The target is a DUF7659 family protein from Pseudoalteromonas, possibly just one domain of it.

Target sequence: MSLQNYLNTPMGILYSEMGAFFSFSSEQFNKKKVENTIYVSLGAGLLVPKCNVKSFIEEFDKIKDAAIKQDIEDNGIDAIILRELSNYECFYTGEIEDCVEALKCYSITETQIYTVFNFHRE

Starting nanobody, numbered sequentially along the chain: QVQLVESGGGLVQPRGSLRLSCAASGFTLGLYAVSWYRQAPGKEREMVSYIMDLGDETNYSDSVKGRFTISRDNAKNTVYLHMNSLKPEDTAVYYCNAFKGSSSPWGQGTQVTVSS

Structure prediction before any mutation:
């Protein structure tokens, strides 16, 4: 029940439909490129046709946001907090900082996380 | 604040090993593609490895394939570059970079020096 389950298919479609790929060399680039197409290098070395850059970034952000929304709808806030507390081993370490960082994109507060953490420690 | 910090660089003998870390704060690194780059003095920055956000697929440049391994530890919000069989040619500043939609953070770099 990880967020990745909501991302795999839509992200794969996005990369394919927008013509996005990685390349280590001019040789690889020339084999993968579409003729008469200008490419832009985005973060992490991701190559995207210039005409698709705006749409790619918008759809990328939309897919991530929709995945978060669907996760909340399917699982609920308390279950997500408990899941991430376990994923980051917070009950073992006694520290929640990694979980707090991971859940910022869900708009889940440190106070909400501490409430679940303390309830389940006892 | 979205941030990447590289660490683990240093001086190492030929055929030695080193593990670089790329730690993220302010976002969940495991949701994004991450690449390692290096830049040697007088050379252009080059990508040596990447790890995909989708399926955690990995790939390597020909110059490091078989010697370097990229991996991800989501519990620590960190991507690693395990470097083995190091050569003087691997001497460079190593950078990590993540694709995060409209924001794509870089680290400040970590120096790796392989003595000749």
């Amino acid at each position: 029940m990880s967020l990745q389950n909501y991302l795999n298919t839509p992200m794969g479609i996005l990369y394919s439909e927008m013509g996005a790929f990685f390349s280590f060399s001019s040789e690889q680039f020339n084999k993968k490129k579409v003729e008469n197409t200008i490419y832009v290098s985005l973060g992490a070395g991701l190559l995207v046709p210039k005409c698709n850059v705006k749409s790619f970034i918008e759809e990328f952000d939309k897919i991530k946001d929709a995945a978060i929304k669907q996760d909340i709808e399917d699982n609920g806030i308390d279950a997500i907090i408990l899941r991430e507390l376990s994923n980051y081993e917070c009950f073992y370490t006694g520290e929640i900082e990694d979980c707090v960082e991971a859940l910022k994109c869900y708009s889940i507060t440190e106070t909400q996380i501490y409430t679940v953490f303390n309830f389940h420690r006892e | 604040q979205v941030q990447l910090v590289e660490s683990g660089g240093g001086l190492v003998q030929p055929r030695g090993s080193l593990r670089l870390s790329c730690a993220a704060s302010g976002f969940t690194l495991g949701l994004y593609a991450v690449s390692w780059y290096r830049q040697a003095p007088g050379k252009e920055r080059e990508m040596v490895s990447y790890i995909m956000d989708l399926g955690d697929e990995t790939n390597y440049s020909d110059s490091v394939k078989g010697r370097f391994t990229i991996s991800r530890d989501n519990a620590k919000n960190t991507v690693y570059l395990h470097m083995n069989s190091l050569k003087p040619e691997d001497t460079a500043v190593y950078y990590c970079n993540a694709f995060k939609g409209s924001s794509s953070p870089w680290g400040q770099g970590t120096q790796v020096t392989v003595s000749s």

All structures here are computed, so every effect on binding is a prediction rather than a measurement.

The binder's K100, in CDR3, only grazes the target's F60. Would K100M hurt how this binder sticks to the target?

Prediction: No, it should help. Methionine makes the same marginal contact, so the contacts do not explain the gain, though an uncharged side chain may be more comfortable beside an aromatic ring. This candidate becomes the incumbent, the best design so far.

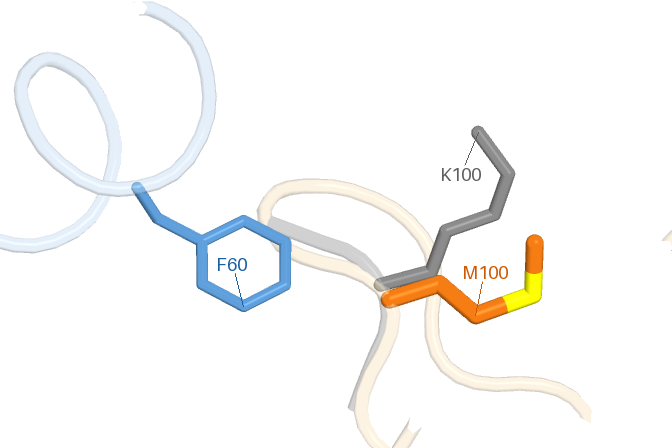
K100M beside the target's F60, with the old side chain in gray, the new one in orange and target residues in blue. These views use one predicted model apiece and draw its polar contacts as dashes; the description keeps to bonds found in a majority of the models.

The binder's F99, also in CDR3, rests against the target's L42, G43, L46, F56 and F60. What is the expected binding outcome of F99K?

Prediction: Probably much diminished binding. The model finds no reliable placement for the binder. Lysine likely pays heavily for bringing a charge into this hydrophobic patch, and F99 stays.

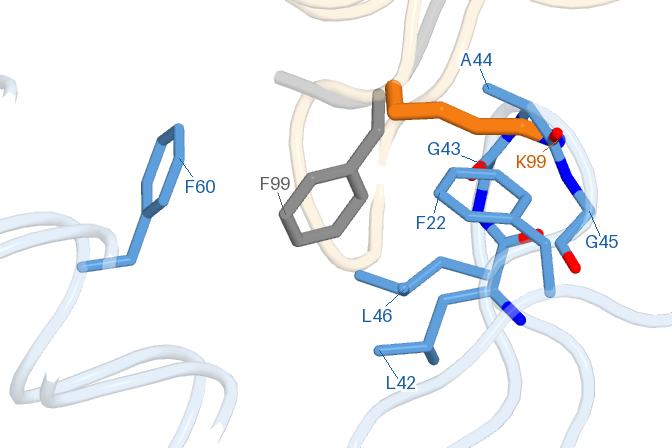
F99K laid onto the earlier design's pose, near the target's L42, G43, L46 and F60.

In CDR3, the binder's N97 touches the target's A44 and hydrogen-bonds to its backbone, while M100 brushes the target's F60. Does combining N97F and M100F help or hurt?

Prediction: It helps. F97 gives up the hydrogen bond but spreads across the target's L42, G43 and A44. F100 lies against the target's K64, with a backbone hydrogen bond to it. Elsewhere, the binder's S25 and F27 reach the target's E101, while its Y37 loses hold of the target's A44 and G45. Broader packing may explain the gain, but neither mutation can take the credit alone. Both enter the incumbent.

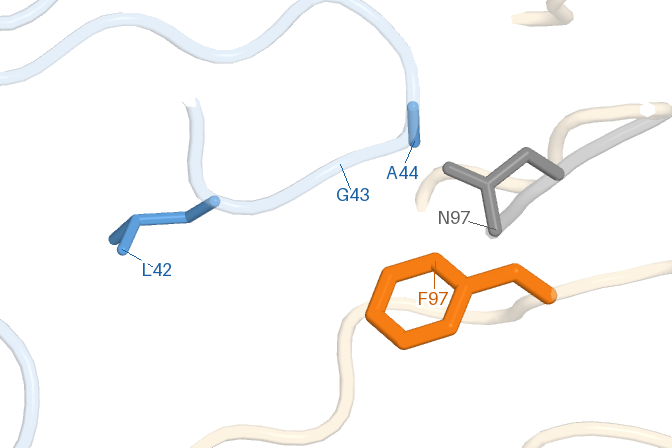
N97F against the target's L42, G43 and A44.

The binder's L54, in CDR2, contacts Q4 and M11 on a target helix. Is L54V positive, negative or null for affinity?

Prediction: Strongly negative, most likely. Valine keeps the target's M11 but trades Q4 for N8. Contacts shift elsewhere too: the binder's F27 and A75 lose the target's E101 and E89, while several new hydrogen bonds appear. The shorter, branched side chain may make the binder settle differently against the helix. L54 is retained.

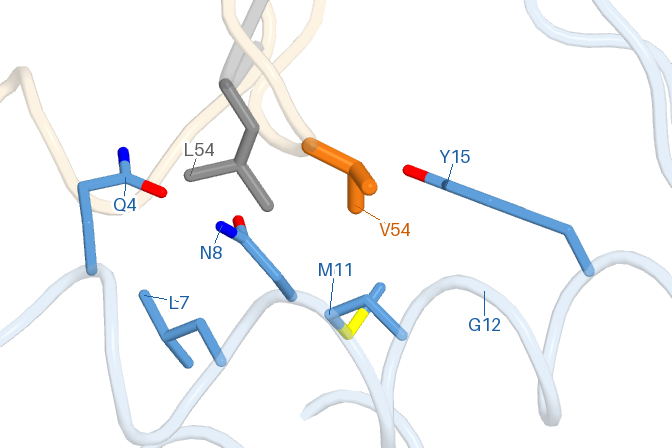
L54V near the target's Q4, N8 and M11.

The binder's N59, in CDR2, sits against the target's F24. Would the N59Y variant outcompete the incumbent for the target?

Prediction: No, plausibly it would lose by a wide margin. Tyrosine still touches F24 and adds a hydrogen bond to its backbone, while the binder's A33 loses the target's F22. The contacts hardly account for so large a drop, although the ring's bulk may disturb the fit along this loop. N59 stays.

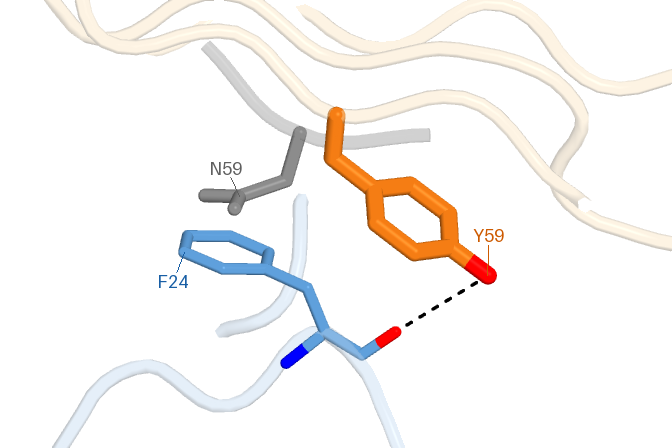
N59Y beside the target's F24.

The binder's F97 covers the target's L42, G43 and A44. Would F97Y hurt binding?

Prediction: No, likely no real effect. Tyrosine covers the same residues and adds a hydrogen bond to the backbone of the target's L42. The ring probably does the work, with the new bond only repaying the cost of taking the hydroxyl out of water. The incumbent keeps F97.

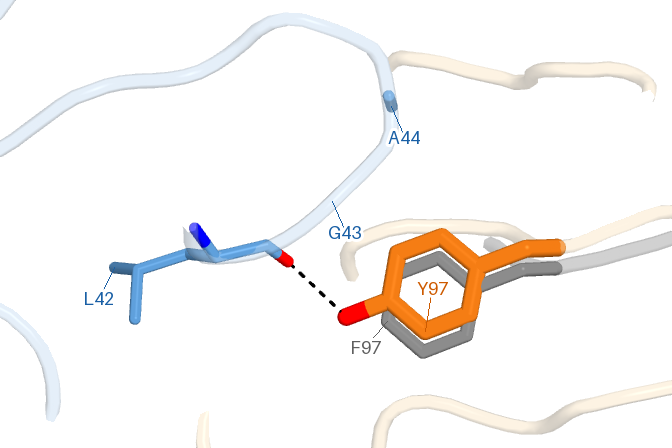
F97Y over the target's L42, G43 and A44.

Along the loop from F97 and its contacts with the target's L42, G43 and A44, the binder's G101 skims the target's I57, F60, D61 and K64. What is the expected binding outcome of F97L together with G101F?

Prediction: Probably far weaker binding. No dependable complex emerges. Removing the ring at 97 could cost packing, and replacing glycine could crowd the target helix or restrict the loop, but this candidate cannot separate those effects. Neither mutation is kept.

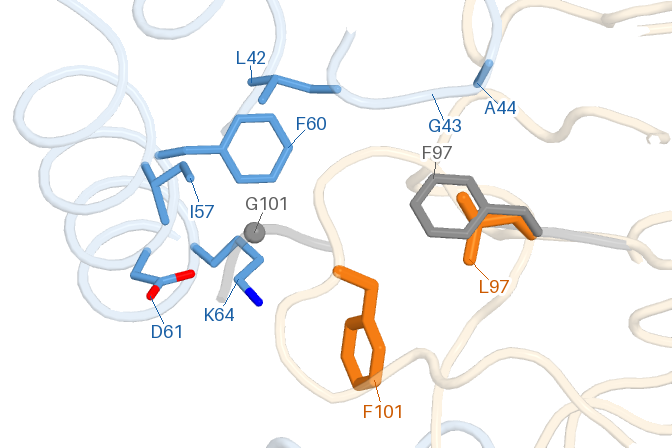
F97L and G101F laid onto the earlier design's pose, near the target's L42 to A44, I57, F60, D61 and K64.

Does F97L alone, replacing the binder's ring over the target's L42, G43 and A44, help or hurt?

Prediction: It hurts badly. The binder again cannot be placed with confidence, so F97L is damaging on its own, and the effect of G101F remains unknown. Leucine is hydrophobic, but it may lack the flat face that suits a stretch of glycine and alanine. F97 remains.

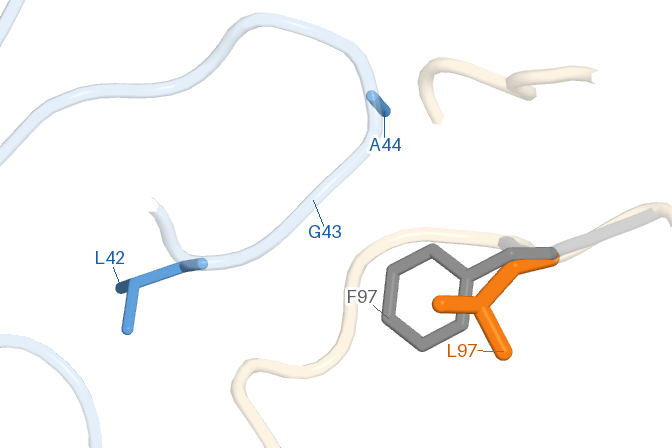
F97L laid onto the earlier design's pose, over the target's L42, G43 and A44.

The binder's Y32, in CDR1, leans on the target's F60 and K64, and its D53, in CDR2, hydrogen-bonds to the target's Y15. How does Y32R with D53N rate for affinity: positive, negative or null?

Prediction: Very negative, most likely. The model yields no convincing binding arrangement. Adding a positive charge and removing a negative one could both be unfavorable near the target's K64, which forms a salt bridge with D53 in the starting design. The blame cannot be divided, and both mutations are dropped.

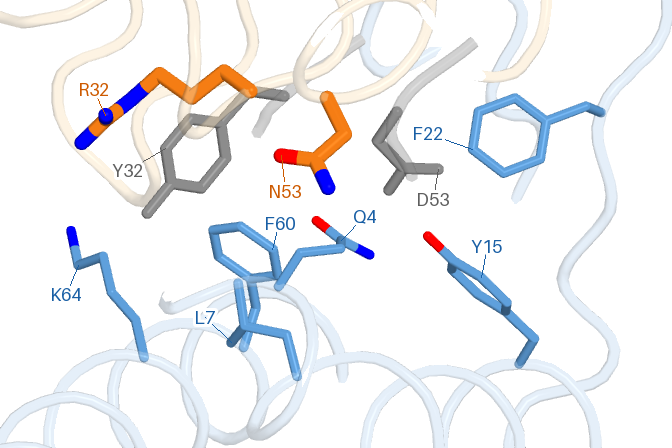
Y32R and D53N near the target's Y15, F22, F60 and K64.

The binder's M52, in CDR2, touches the target's F22. Would the M52V variant outcompete the incumbent?

Prediction: Yes, plausibly it would. Valine keeps that contact, and the neighboring binder residue D53 now meets F22 as well. A compact hydrophobic side chain may let CDR2 close more snugly around the ring. V52 joins the incumbent.

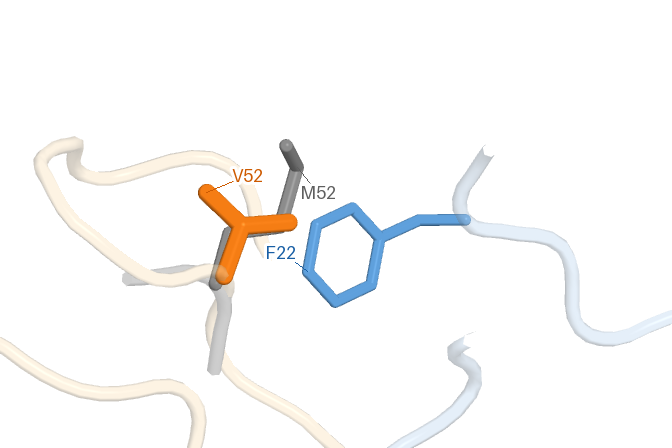
M52V beside the target's F22.

The binder's F99 now nestles among the target's L42, L46, F56 and F60. Would F99Y hurt how this binder sticks?

Prediction: Yes, it is predicted to hurt severely. The position of the binder becomes uncertain. The hydroxyl that is tolerated at 97 probably finds neither room nor a polar partner among these hydrophobic side chains. F99 is retained.

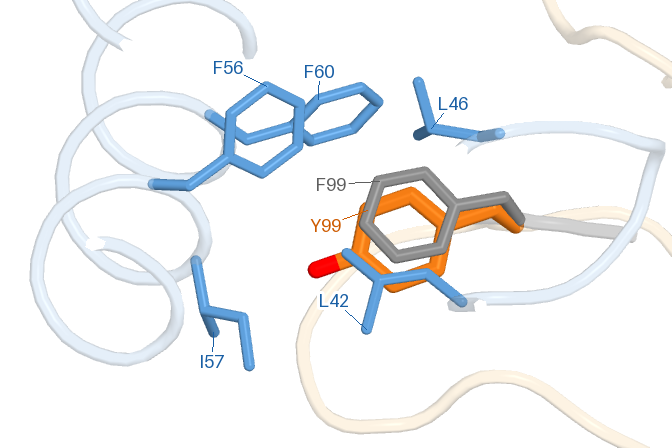
F99Y among the target's L42, L46, F56 and F60.

With V52 in place, the binder's N59 touches the target's F24 and hydrogen-bonds to its Q28. What is the expected binding outcome of N59Y in this setting?

Prediction: Probably greatly diminished binding, as before. Tyrosine contacts both residues but lacks the hydrogen bond. The binder's Y50 also loses packing with the target's S23, and its F97 with the target's L42. Losses elsewhere in both settings suggest that the larger side chain nudges the binder out of its fit. N59 stays.

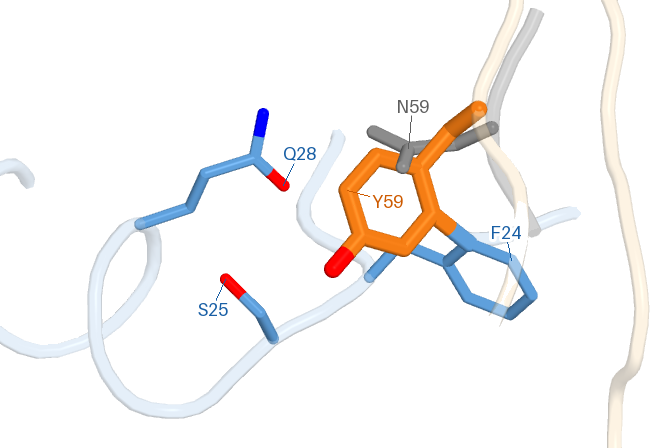
N59Y near the target's F24 and Q28.

The binder's Y50, in CDR2, spans the target's F22, S23, F24, A44 and G45 and hydrogen-bonds to the S23 backbone. The binder's F99 meets the target's L42, L46, F56 and F60. Does pairing Y50T with F99L help or hurt?

Prediction: Neither. T50 reaches only the target's F24 and A44, hydrogen-bonding to the A44 backbone, while the binder's S35 loses its own bond there. L99 keeps the target's L42 and L46 but misses both rings. The contacts do not explain why these losses cost so little, and one mutation may offset the other. The incumbent is unchanged.

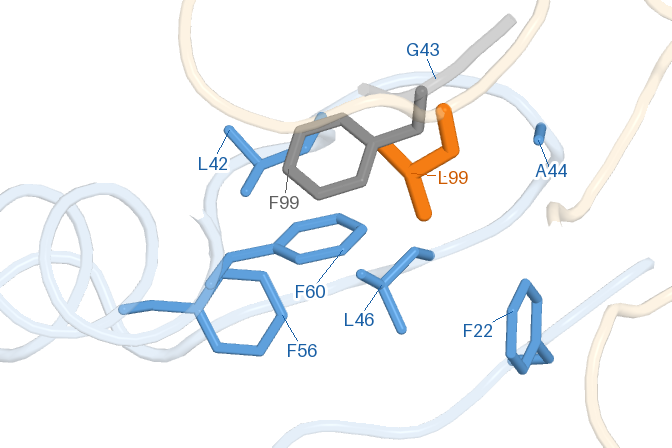
F99L near the target's L42, L46, F56 and F60.

The binder's V52 rests on the target's F22. Is V52H positive, negative or null for affinity?

Prediction: Negative, most likely. Histidine still touches F22, but the binder's Y50 loses the target's F22 and S23, including the backbone hydrogen bond. A bulkier, more polar residue at 52 seems to unseat this neighbor. V52 remains.

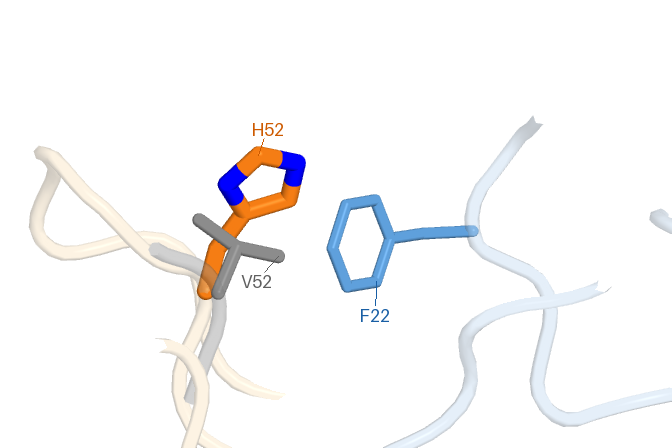
V52H against the target's F22.

Would F97I, which changes the binder's contact with the target's L42, G43 and A44, outcompete the incumbent?

Prediction: No, plausibly it would fall far behind. As with leucine, no trustworthy complex is found. Asparagine, phenylalanine and tyrosine all allow a modelled interface here, and each ends in a planar group, so branched aliphatic side chains may be the wrong shape for this surface. F97 is kept.

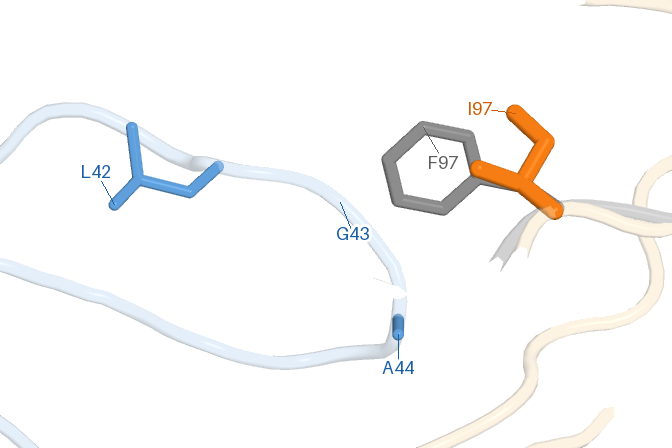
F97I laid onto the earlier design's pose, over the target's L42, G43 and A44.

Would F99M, at the binder position facing the target's L42, L46, F56 and F60, hurt binding?

Prediction: Yes, it should hurt a great deal. The model cannot settle on a bound arrangement. Hydrophobicity alone appears insufficient, and flexible methionine may fill the site less well than phenylalanine or leucine, although leucine is seen only alongside Y50T. F99 stays.

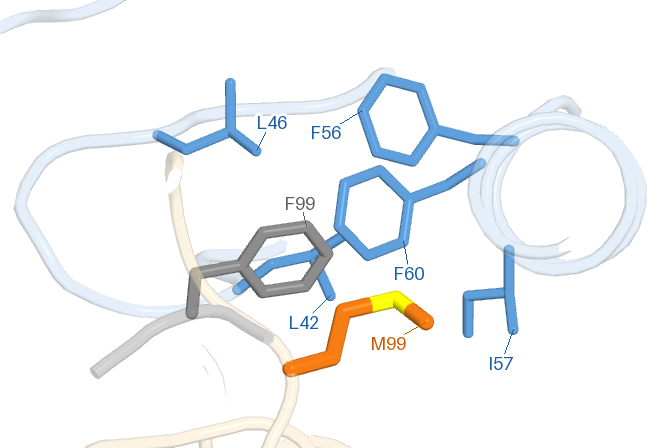
F99M among the target's L42, L46, F56 and F60.

The binder's Y50 bridges the target's F22 to F24 loop and its A44 and G45, while the binder's F100 has packing and a backbone hydrogen bond with the target's K64. What is the expected binding outcome of Y50T with F100K?

Prediction: Probably much weaker binding. T50 again contacts only the target's F24 and A44, with a hydrogen bond to the A44 backbone. K100 loses the target's K64 and merely grazes its F60 and D61. Suspicion falls on a positive charge near K64, which agrees with the earlier gain from K100M, but Y50T may contribute, since it is never tested alone. Neither mutation is adopted.

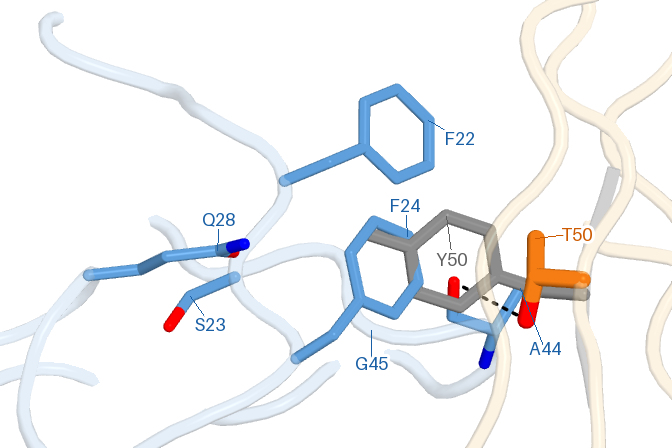
Y50T near the target's F22, S23, F24, A44 and G45.

The best design overall carries M52V, N97F and K100F, the last reached by way of methionine. It is predicted to bind far better than the starting nanobody, with a confidently modelled interface.

Final sequence: QVQLVESGGGLVQPRGSLRLSCAASGFTLGLYAVSWYRQAPGKEREMVSYIVDLGDETNYSDSVKGRFTISRDNAKNTVYLHMNSLKPEDTAVYYCFAFFGSSSPWGQGTQVTVSS

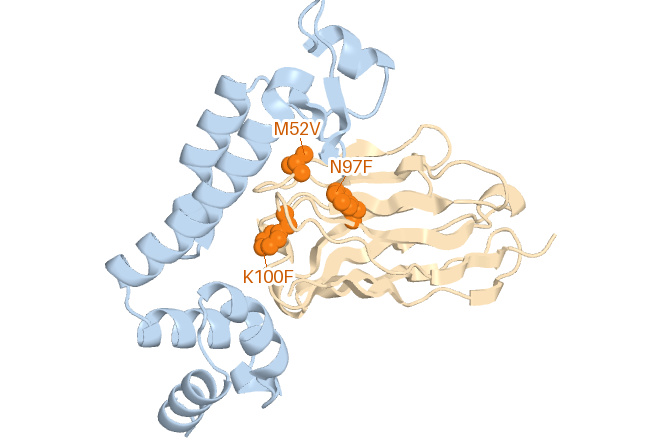
The final complex, with the target in pale blue, the binder in pale orange and side chains that differ from the start as orange spheres.

The predictions favor a binder whose CDR3 presents well-fitted aromatic rings. Position 99 favors phenylalanine against the target's L42, L46, F56 and F60. Lysine, tyrosine and methionine fare poorly there, and leucine holds level in its one pairing, with Y50T. Position 97 favors phenylalanine or tyrosine across the target's L42 to A44, and disfavors leucine and isoleucine. Position 100, beside the target's K64, does better uncharged than as lysine.

In CDR2, the predictions favor compact valine over methionine or histidine at 52 against the target's F22, leucine over valine at 54 against the helix bearing Q4 and M11, and asparagine over tyrosine at 59 beside F24 and Q28. The binder's Y32 and D53 are best left in place, though they are tested only together, and its Y50 makes broad contact without being shown to be essential. Avoid adding positive charge near the target's F60 and K64, and avoid trading a good fit for an extra hydrogen bond, since neither tyrosine that adds one, at 59 or 97, improves predicted binding.